Scientist: The target is a cystatin-like protein from Callorhinchus milii: MANKWLWLSIAFSVAFCHPSTDDQPMVGVAIRIDPTSAEAQKAAQYAMKEYNKNCNSSYLLNMISIVSAKSQIVAGLKYYLTVQVEETNCLCGSNGTLEHCSPRYGGYGKVLLCDFQVYYIPWLDSVELIASNCQA

The starting minibinder is: SDEELEEQLNKFKRSAKELGYSIRKVINLGMLFTDYLRPKGSEMAEKVIPELRQFVADYVAENAQ

Structure prediction before any mutation:
């Protein structure tokens, strides 16, 4: 059984960390997170929405699954997402919503892999798609 | 403003609880949030920092069991 007092002591120690000009930015290693987690799903949904909104592809893309997800603590949270997507029959810039679009090739077409980087600052509720690359 | 900083704390709390942050993530983000608050030097930042510390402590206690 984990020692409750040890965890409380760790939390207090973190709260007493020195906030000095000599402190390095808190940069962690990117750590694998569960692709099915609410955290990964919400980040991927944001990335897909932003990617489609910016008309980065001629056709709106629909997310099939999250292949892998990592998070990195860098003055907030930076997500690295590999997402399996498919083209829909909806042209980007149309007034249609993605939920009314069908797979462009009836589900038998080429699946694309998109790599996204999403930057999220929880206390500001600030989210930004900072990198995207979709390839077959 | 006082309302802005309290709202930012509430946003952090909601994010941690709704997205299921790990204990390590809450601790490290709490440190970063404290570093964001401290330079503001306001009476409200000095009020919010202890509240943030209490939230982190409570989160650790609740999720270590």
């Amino acid at each position: 059984m984990a020692n409750k007092w040890l965890w409380l002591s760790i939390a207090f120690s973190v709260a007493f960390c020195h906030p000095s000009t000599d402190d390095q930015p808190m940069v962690g290693v990117a750590i694998r997170i569960d692709p099915t987690s609410a955290e990964a799903q919400k980040a991927a949904q944001y990335a897909m929405k932003e990617y489609n909104k910016n008309c980065n592809s001629s056709y709106l893309l629909n997310m099939i699954s999250i292949v892998s997800a990592k998070s990195q603590i860098v003055a907030g949270l930076k997500y690295y997402l590999t997402v399996q997507v498919e083209e829909t029959n909806c042209l980007c810039g149309s007034n249609g919503t993605l939920e009314h679009c069908s797979p462009r090739y009836g589900g038998y077409g080429k699946v694309l892999l998109c790599d996204f980087q999403v930057y999220y600052i929880p206390w500001l509720d600030s989210v930004e798609l900072i990198a995207s690359n979709c390839q077959a | 403003s006082d309302e802005e900083l309290e709202e930012q704390l509430n946003k952090f709390k909601r994010s941690a609880k709704e997205l299921g942050y790990s204990i390590r993530k809450v601790i490290n983000l709490g440190m970063l949030f404290t570093d964001y608050l401290r330079p503001k030097g306001s009476e409200m930042a000095e009020k919010v920092i202890p509240e943030l510390r209490q939230f982190v402590a409570d989160y650790v206690a609740e999720n270590a069991q």

All structures and changes in binding here are computational predictions rather than measurements.

What happens with methionine in place of Gln8, in the binder's first helix, and lysine in place of Arg53, in its third?

Colleague: Predicted binding is about the same. Met8 rests against target Trp123 and Leu124 as the glutamine does, while Lys53 loses the arginine's hydrogen bond to the backbone of target Ala15. Neither swap finds a new partner, and the starting sequence remains the working design.

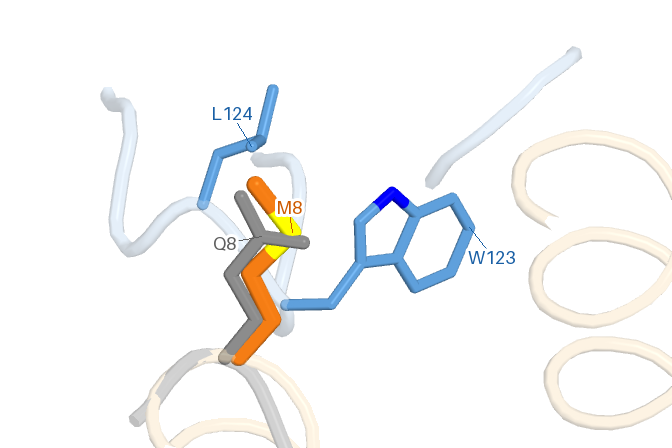
Methionine in place of Gln8 near target Trp123 and Leu124, with the old side chain gray, the new one orange and target residues blue. The close-ups each come from a single predicted structure, whose polar contacts are dashed; the text follows the consensus of the predictions, so the two can differ.

Scientist: What about histidine in place of Phe33, in the second helix, with leucine in place of Arg53?

Colleague: That pair is predicted to weaken binding greatly, so it is dropped. Phe33 lies against target Trp123, and the mutant cannot be placed reliably on the target. A smaller, more polar ring may suit the tryptophan poorly, but either swap could be responsible.

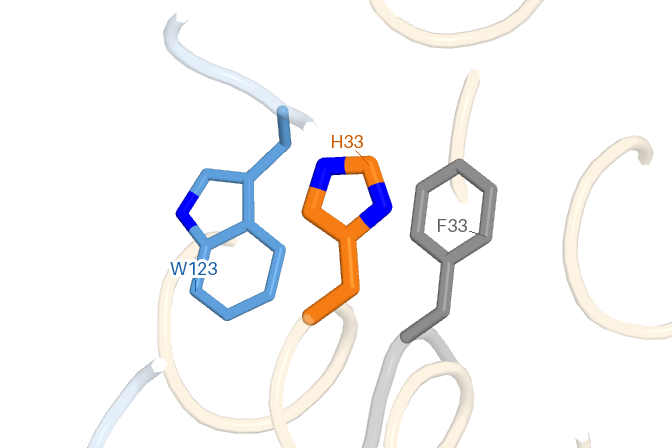
Histidine in place of Phe33, with target Trp123.

Scientist: And leucine in place of Phe12, in the first helix?

Colleague: Predicted binding is weaker. Phe12 also touches target Trp123, and with leucine the docking becomes uncertain. Leucine is still hydrophobic, which suggests that the ring's size or flat face matters. Phe12 stays.

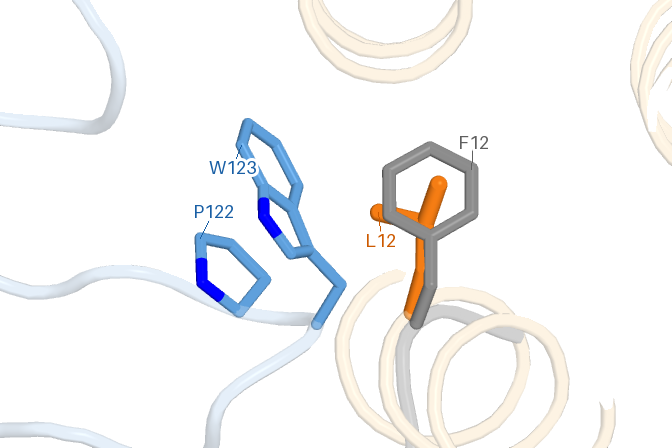
Leucine in place of Phe12, beside target Pro122 and Trp123.

Scientist: How does leucine in place of Asn28, in the second helix, fare?

Colleague: It is expected to enhance affinity. Asn28 sits against target Met26 and Ile73, whereas Leu28 touches only Ile73. The benefit may lie in the kind of contact, since a nonpolar side chain replaces an amide that is costly to shield from water. Leu28 enters the working design.

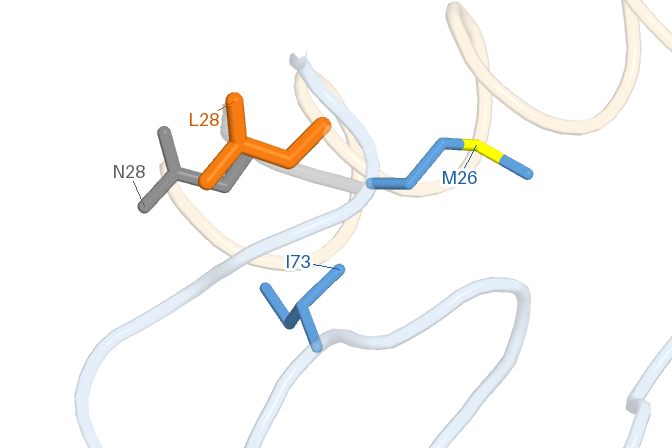
Leucine in place of Asn28, with target Met26 and Ile73.

Scientist: What does arginine in place of Leu19, in the first helix, do?

Colleague: Predicted binding is far weaker, so Leu19 is retained. The leucine lies against Ala38 and Glu39 on the target's helix, and no dependable arrangement emerges for the mutant. Although Glu39 could offer a salt bridge, the spot seems to prefer nonpolar bulk, and nearby target Lys42 might repel arginine.

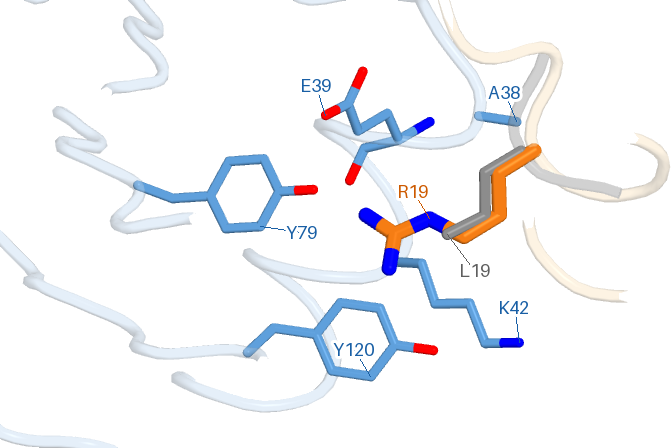
Arginine in place of Leu19, overlaid on the earlier pose, with target Ala38, Glu39, Lys42, Tyr79 and Tyr120.

Scientist: Suppose the mutant has arginine in place of Ser15, in the first helix, and glutamine in place of Leu28?

Colleague: Together they are expected to reduce affinity. Arg15 keeps the serine's hydrogen bond to target Tyr120, leans on that residue and forms a salt bridge with target Asp125. However, it approaches the positive charge of target Lys42, and binder Lys11 loses contact with Asp125. Gln28 still touches target Ile73 but puts an amide back there. Either swap might carry the cost, and neither is kept.

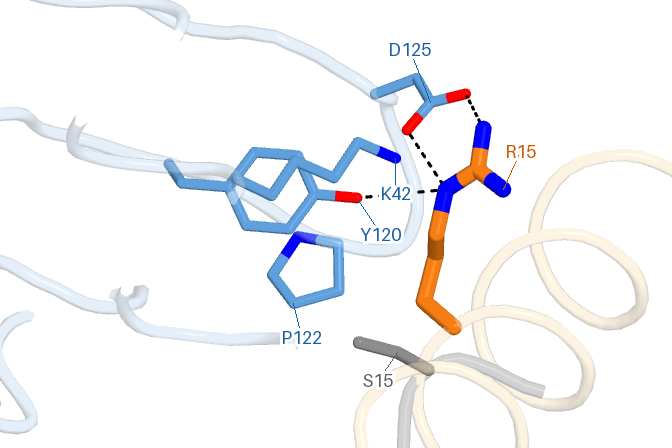
Arginine in place of Ser15, among target Lys42, Tyr120, Pro122 and Asp125.

Scientist: What about phenylalanine in place of Leu28?

Colleague: Predicted binding hardly changes. The ring keeps the contact with target Ile73 and reaches target Val27, but binder Leu32 loses touch with target Met26. The gain and loss may cancel, and Leu28 stays.

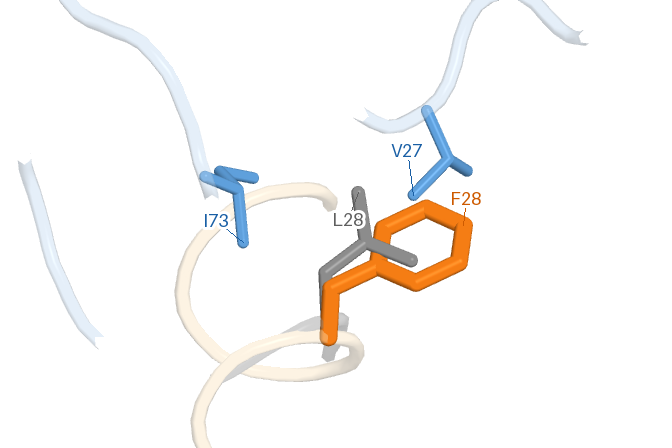
Phenylalanine in place of Leu28, with target Val27 and Ile73.

Scientist: And threonine in place of Leu32, a turn further along the second helix?

Colleague: This swap is predicted to strengthen binding greatly. Leu32 contacts target Met26 and Ala75, while Thr32 contacts Ala75 and Trp123, and binder Leu29 no longer touches that tryptophan. A shorter side chain may let the helix settle more comfortably against the loop holding Ala75, though the contacts don't explain so large a gain. Thr32 joins Leu28 in the working design.

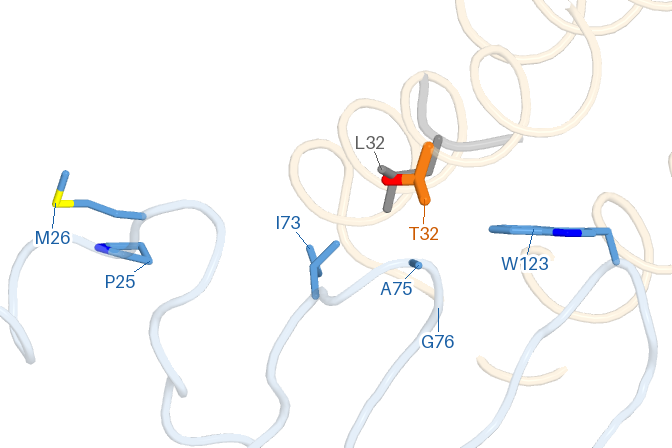
Threonine in place of Leu32, with target Pro25, Met26, Ile73, Ala75, Gly76 and Trp123.

Scientist: What comes of lysine in place of Arg24, early in the second helix?

Colleague: Expected affinity is essentially unchanged. Arg24 donates a hydrogen bond to the backbone of target Met26, whereas lysine finds no lasting partner. Binder Leu29 meanwhile gains contact with target Ile73, so that bond appears either dispensable or compensated. Arg24 remains.

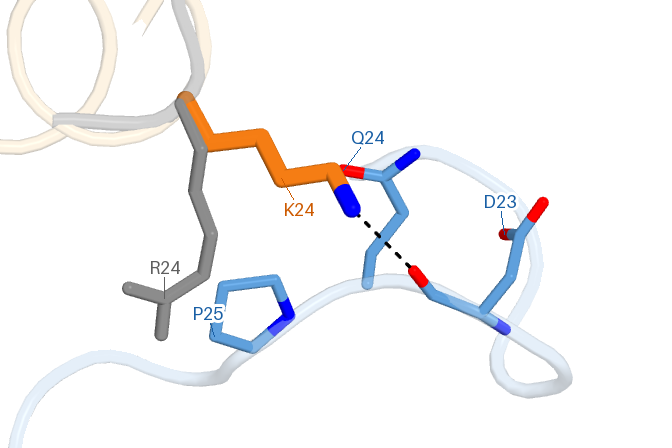
Lysine in place of Arg24, with the old binder overlaid on the new pose, near target Asp23, Gln24 and Pro25.

Scientist: With Thr32 present, how does phenylalanine in place of Leu28 fare?

Colleague: Here it is predicted to weaken binding, so Leu28 stays. The ring touches target Met26 and Val27 as well as the leucine's partner, Ile73, so the contacts don't account for the loss. The same swap is neutral alongside Leu32, which suggests that tolerance for a ring depends on its neighbors.

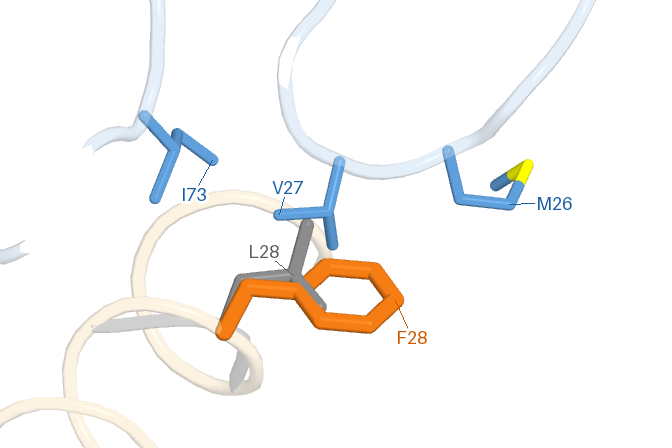
Phenylalanine in place of Leu28, with target Met26, Val27 and Ile73.

Scientist: What about valine in place of Phe12?

Colleague: Predicted binding is much weaker. Val12 still touches target Trp123 and adds Pro122, but the binder shifts. Its Gln8 loses target Leu124 and its Tyr21 loses target Pro122, while its Leu29 gains target Ile73 and its Arg38 hydrogen-bonds to target His18. Like leucine, valine probably cannot supply the broad face that seats the binder against Trp123. The swap is discarded.

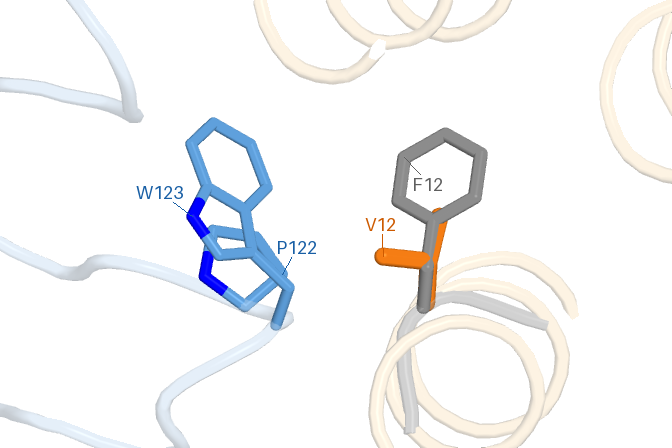
Valine in place of Phe12, with the old binder overlaid on the new pose, beside target Pro122 and Trp123.

Scientist: And tyrosine in place of Phe12?

Colleague: Predicted binding holds about level. Tyrosine meets target Trp123 as phenylalanine does, which, taken with the leucine and valine mutants, points to a need for an aromatic ring. The hydroxyl brings no evident benefit, so the working design keeps Phe12.

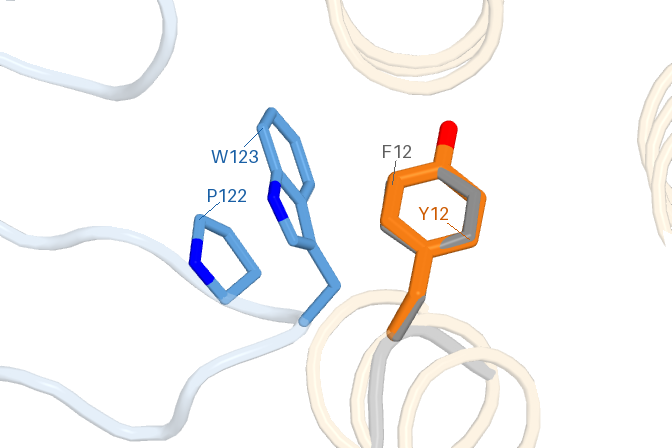
Tyrosine in place of Phe12, beside target Pro122 and Trp123.

Scientist: What happens with phenylalanine in place of Leu19 and proline in place of Ser22, in the loop after the first helix?

Colleague: Predicted binding is stronger. In the working design Leu19 touches target Ala38 and Lys42, and Phe19 extends that to Glu39 and Tyr120. Binder Glu18 gains a salt bridge with target Lys42, binder Lys11 reaches target Leu124, and binder Leu28 reaches target Pro25, although binder Tyr21 loses target Pro122. Neither serine nor proline at position 22 makes steady contact. The ring may fill space better and the proline may stiffen the loop, but their shares cannot be separated. Both are carried forward.

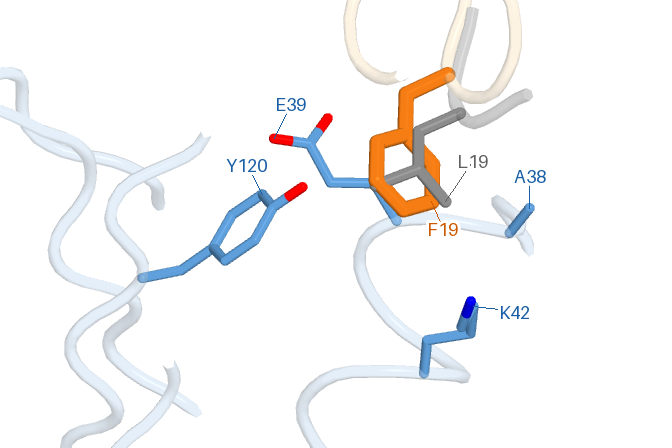
Phenylalanine in place of Leu19, among target Ala38, Glu39, Lys42 and Tyr120.

Scientist: How about methionine in place of Gln8 together with tyrosine in place of Arg24?

Colleague: They make little difference to predicted binding. Met8 again preserves the contacts with target Trp123 and Leu124. Tyr24 trades the arginine's current partners, target Gln24 and Pro25, for Met26, Ile31 and Ile73. Binder Leu28 loses Pro25 and binder Leu29 loses Ile73, so the packing seems merely redistributed. Neither swap is adopted.

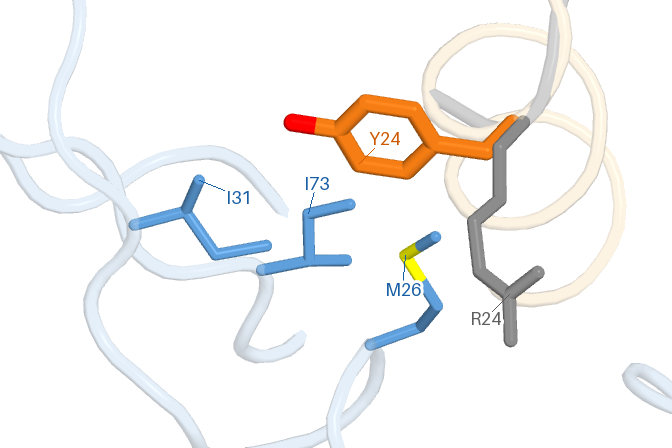
Tyrosine in place of Arg24, with the old binder overlaid on the new pose, near target Met26, Ile31 and Ile73.

Scientist: What does valine in place of Lys11, in the first helix, do?

Colleague: It is expected to reduce affinity sharply. Lys11 runs along target Trp123, Leu124 and Asp125, and the shorter valine misses Leu124. Valine also removes a positive charge near Asp125 and is less suited to a helix, and any of these could contribute. Lys11 stays.

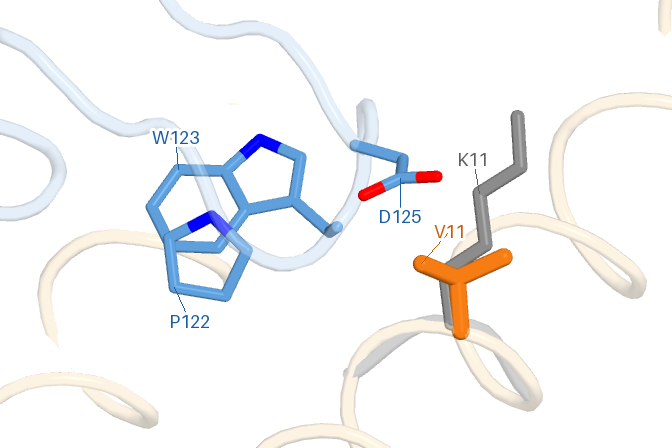
Valine in place of Lys11, with the old binder overlaid on the new pose, beside target Pro122, Trp123 and Asp125.

Scientist: And histidine in place of Arg24, with valine in place of Phe33?

Colleague: Predicted binding is far weaker, and the pair is set aside. Arg24 rests on target Gln24 and Pro25, and Phe33 on target Trp123, but the mutant's placement is too uncertain to assign contacts. Because position 24 tolerates other swaps, losing Phe33 is the likelier cause, though no mutant isolates it.

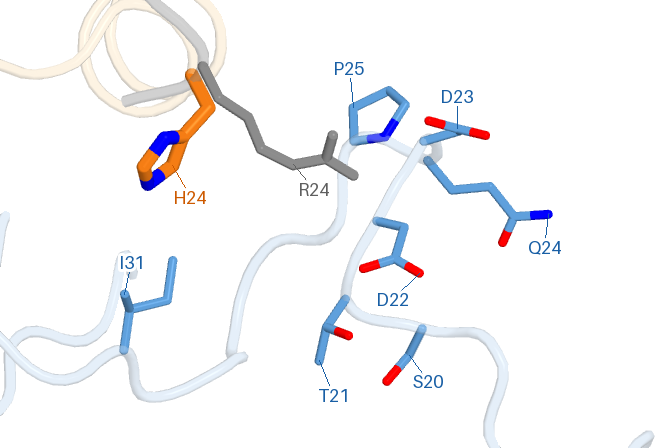
Histidine in place of Arg24, overlaid on the earlier pose, with target Ser20 through Pro25 and Ile31.

Scientist: What about glutamine in place of Arg24?

Colleague: No appreciable change in affinity is expected. The glutamine keeps contact with target Pro25 and loses target Gln24, suggesting that this binder position does not need a positive charge. The working design keeps Arg24.

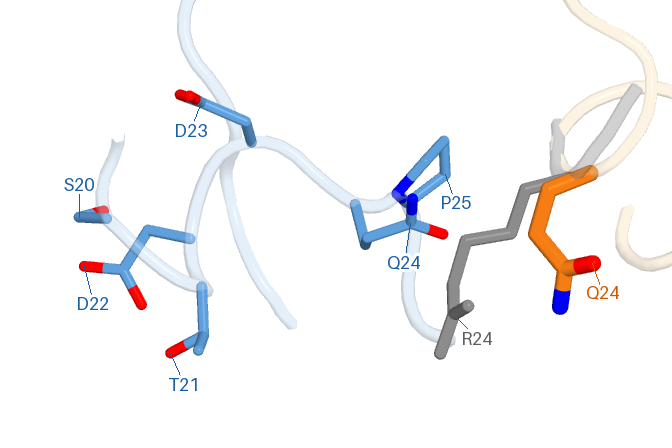
Glutamine in place of Arg24, with target Ser20 through Pro25.

Scientist: Which design comes out best overall?

Colleague: The one carrying Phe19, Pro22, Leu28 and Thr32. Its predicted binding is far stronger than the starting design's, and its interface is modelled with confidence. Its sequence is: SDEELEEQLNKFKRSAKEFGYPIRKVILLGMTFTDYLRPKGSEMAEKVIPELRQFVADYVAENAQ

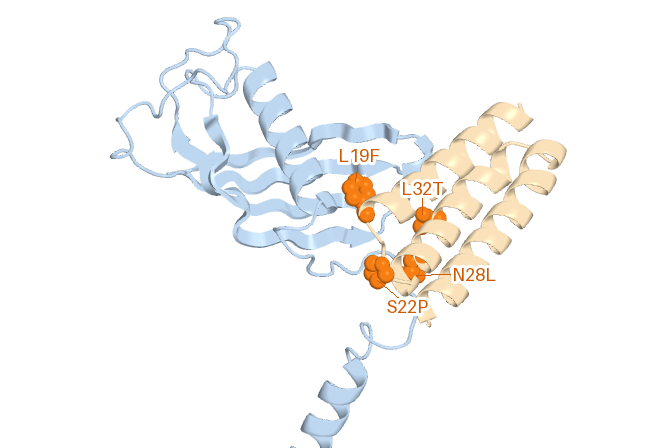
The whole final complex, with the target pale blue, the binder pale orange and the side chains that differ from the start as orange spheres.

Scientist: So what does this target want from a binder?

Colleague: The predictions favor surrounding target Trp123 with the binder's aromatic Phe12, Phe33 and Tyr36, flanked by Gln8 and a long, positive Lys11. Tyrosine serves about as well at position 12. Against the target's helix, they favor a hydrophobic residue at binder position 19, best seen as phenylalanine accompanied by Pro22. Around it, binder Glu18 and Lys25 form salt bridges with target Lys42 and Glu39, and binder Ser15 hydrogen-bonds to target Tyr120.

On the second helix, they favor leucine at position 28 against target Ile73 and the compact threonine at 32 beside target Ala75, while position 24 is fairly permissive. They argue against aliphatic replacements for Phe12, valine at 11, arginine at 19 and, less certainly, giving up Phe33 or placing arginine at 15. A ring at 28 touches more of the target without improving predicted binding.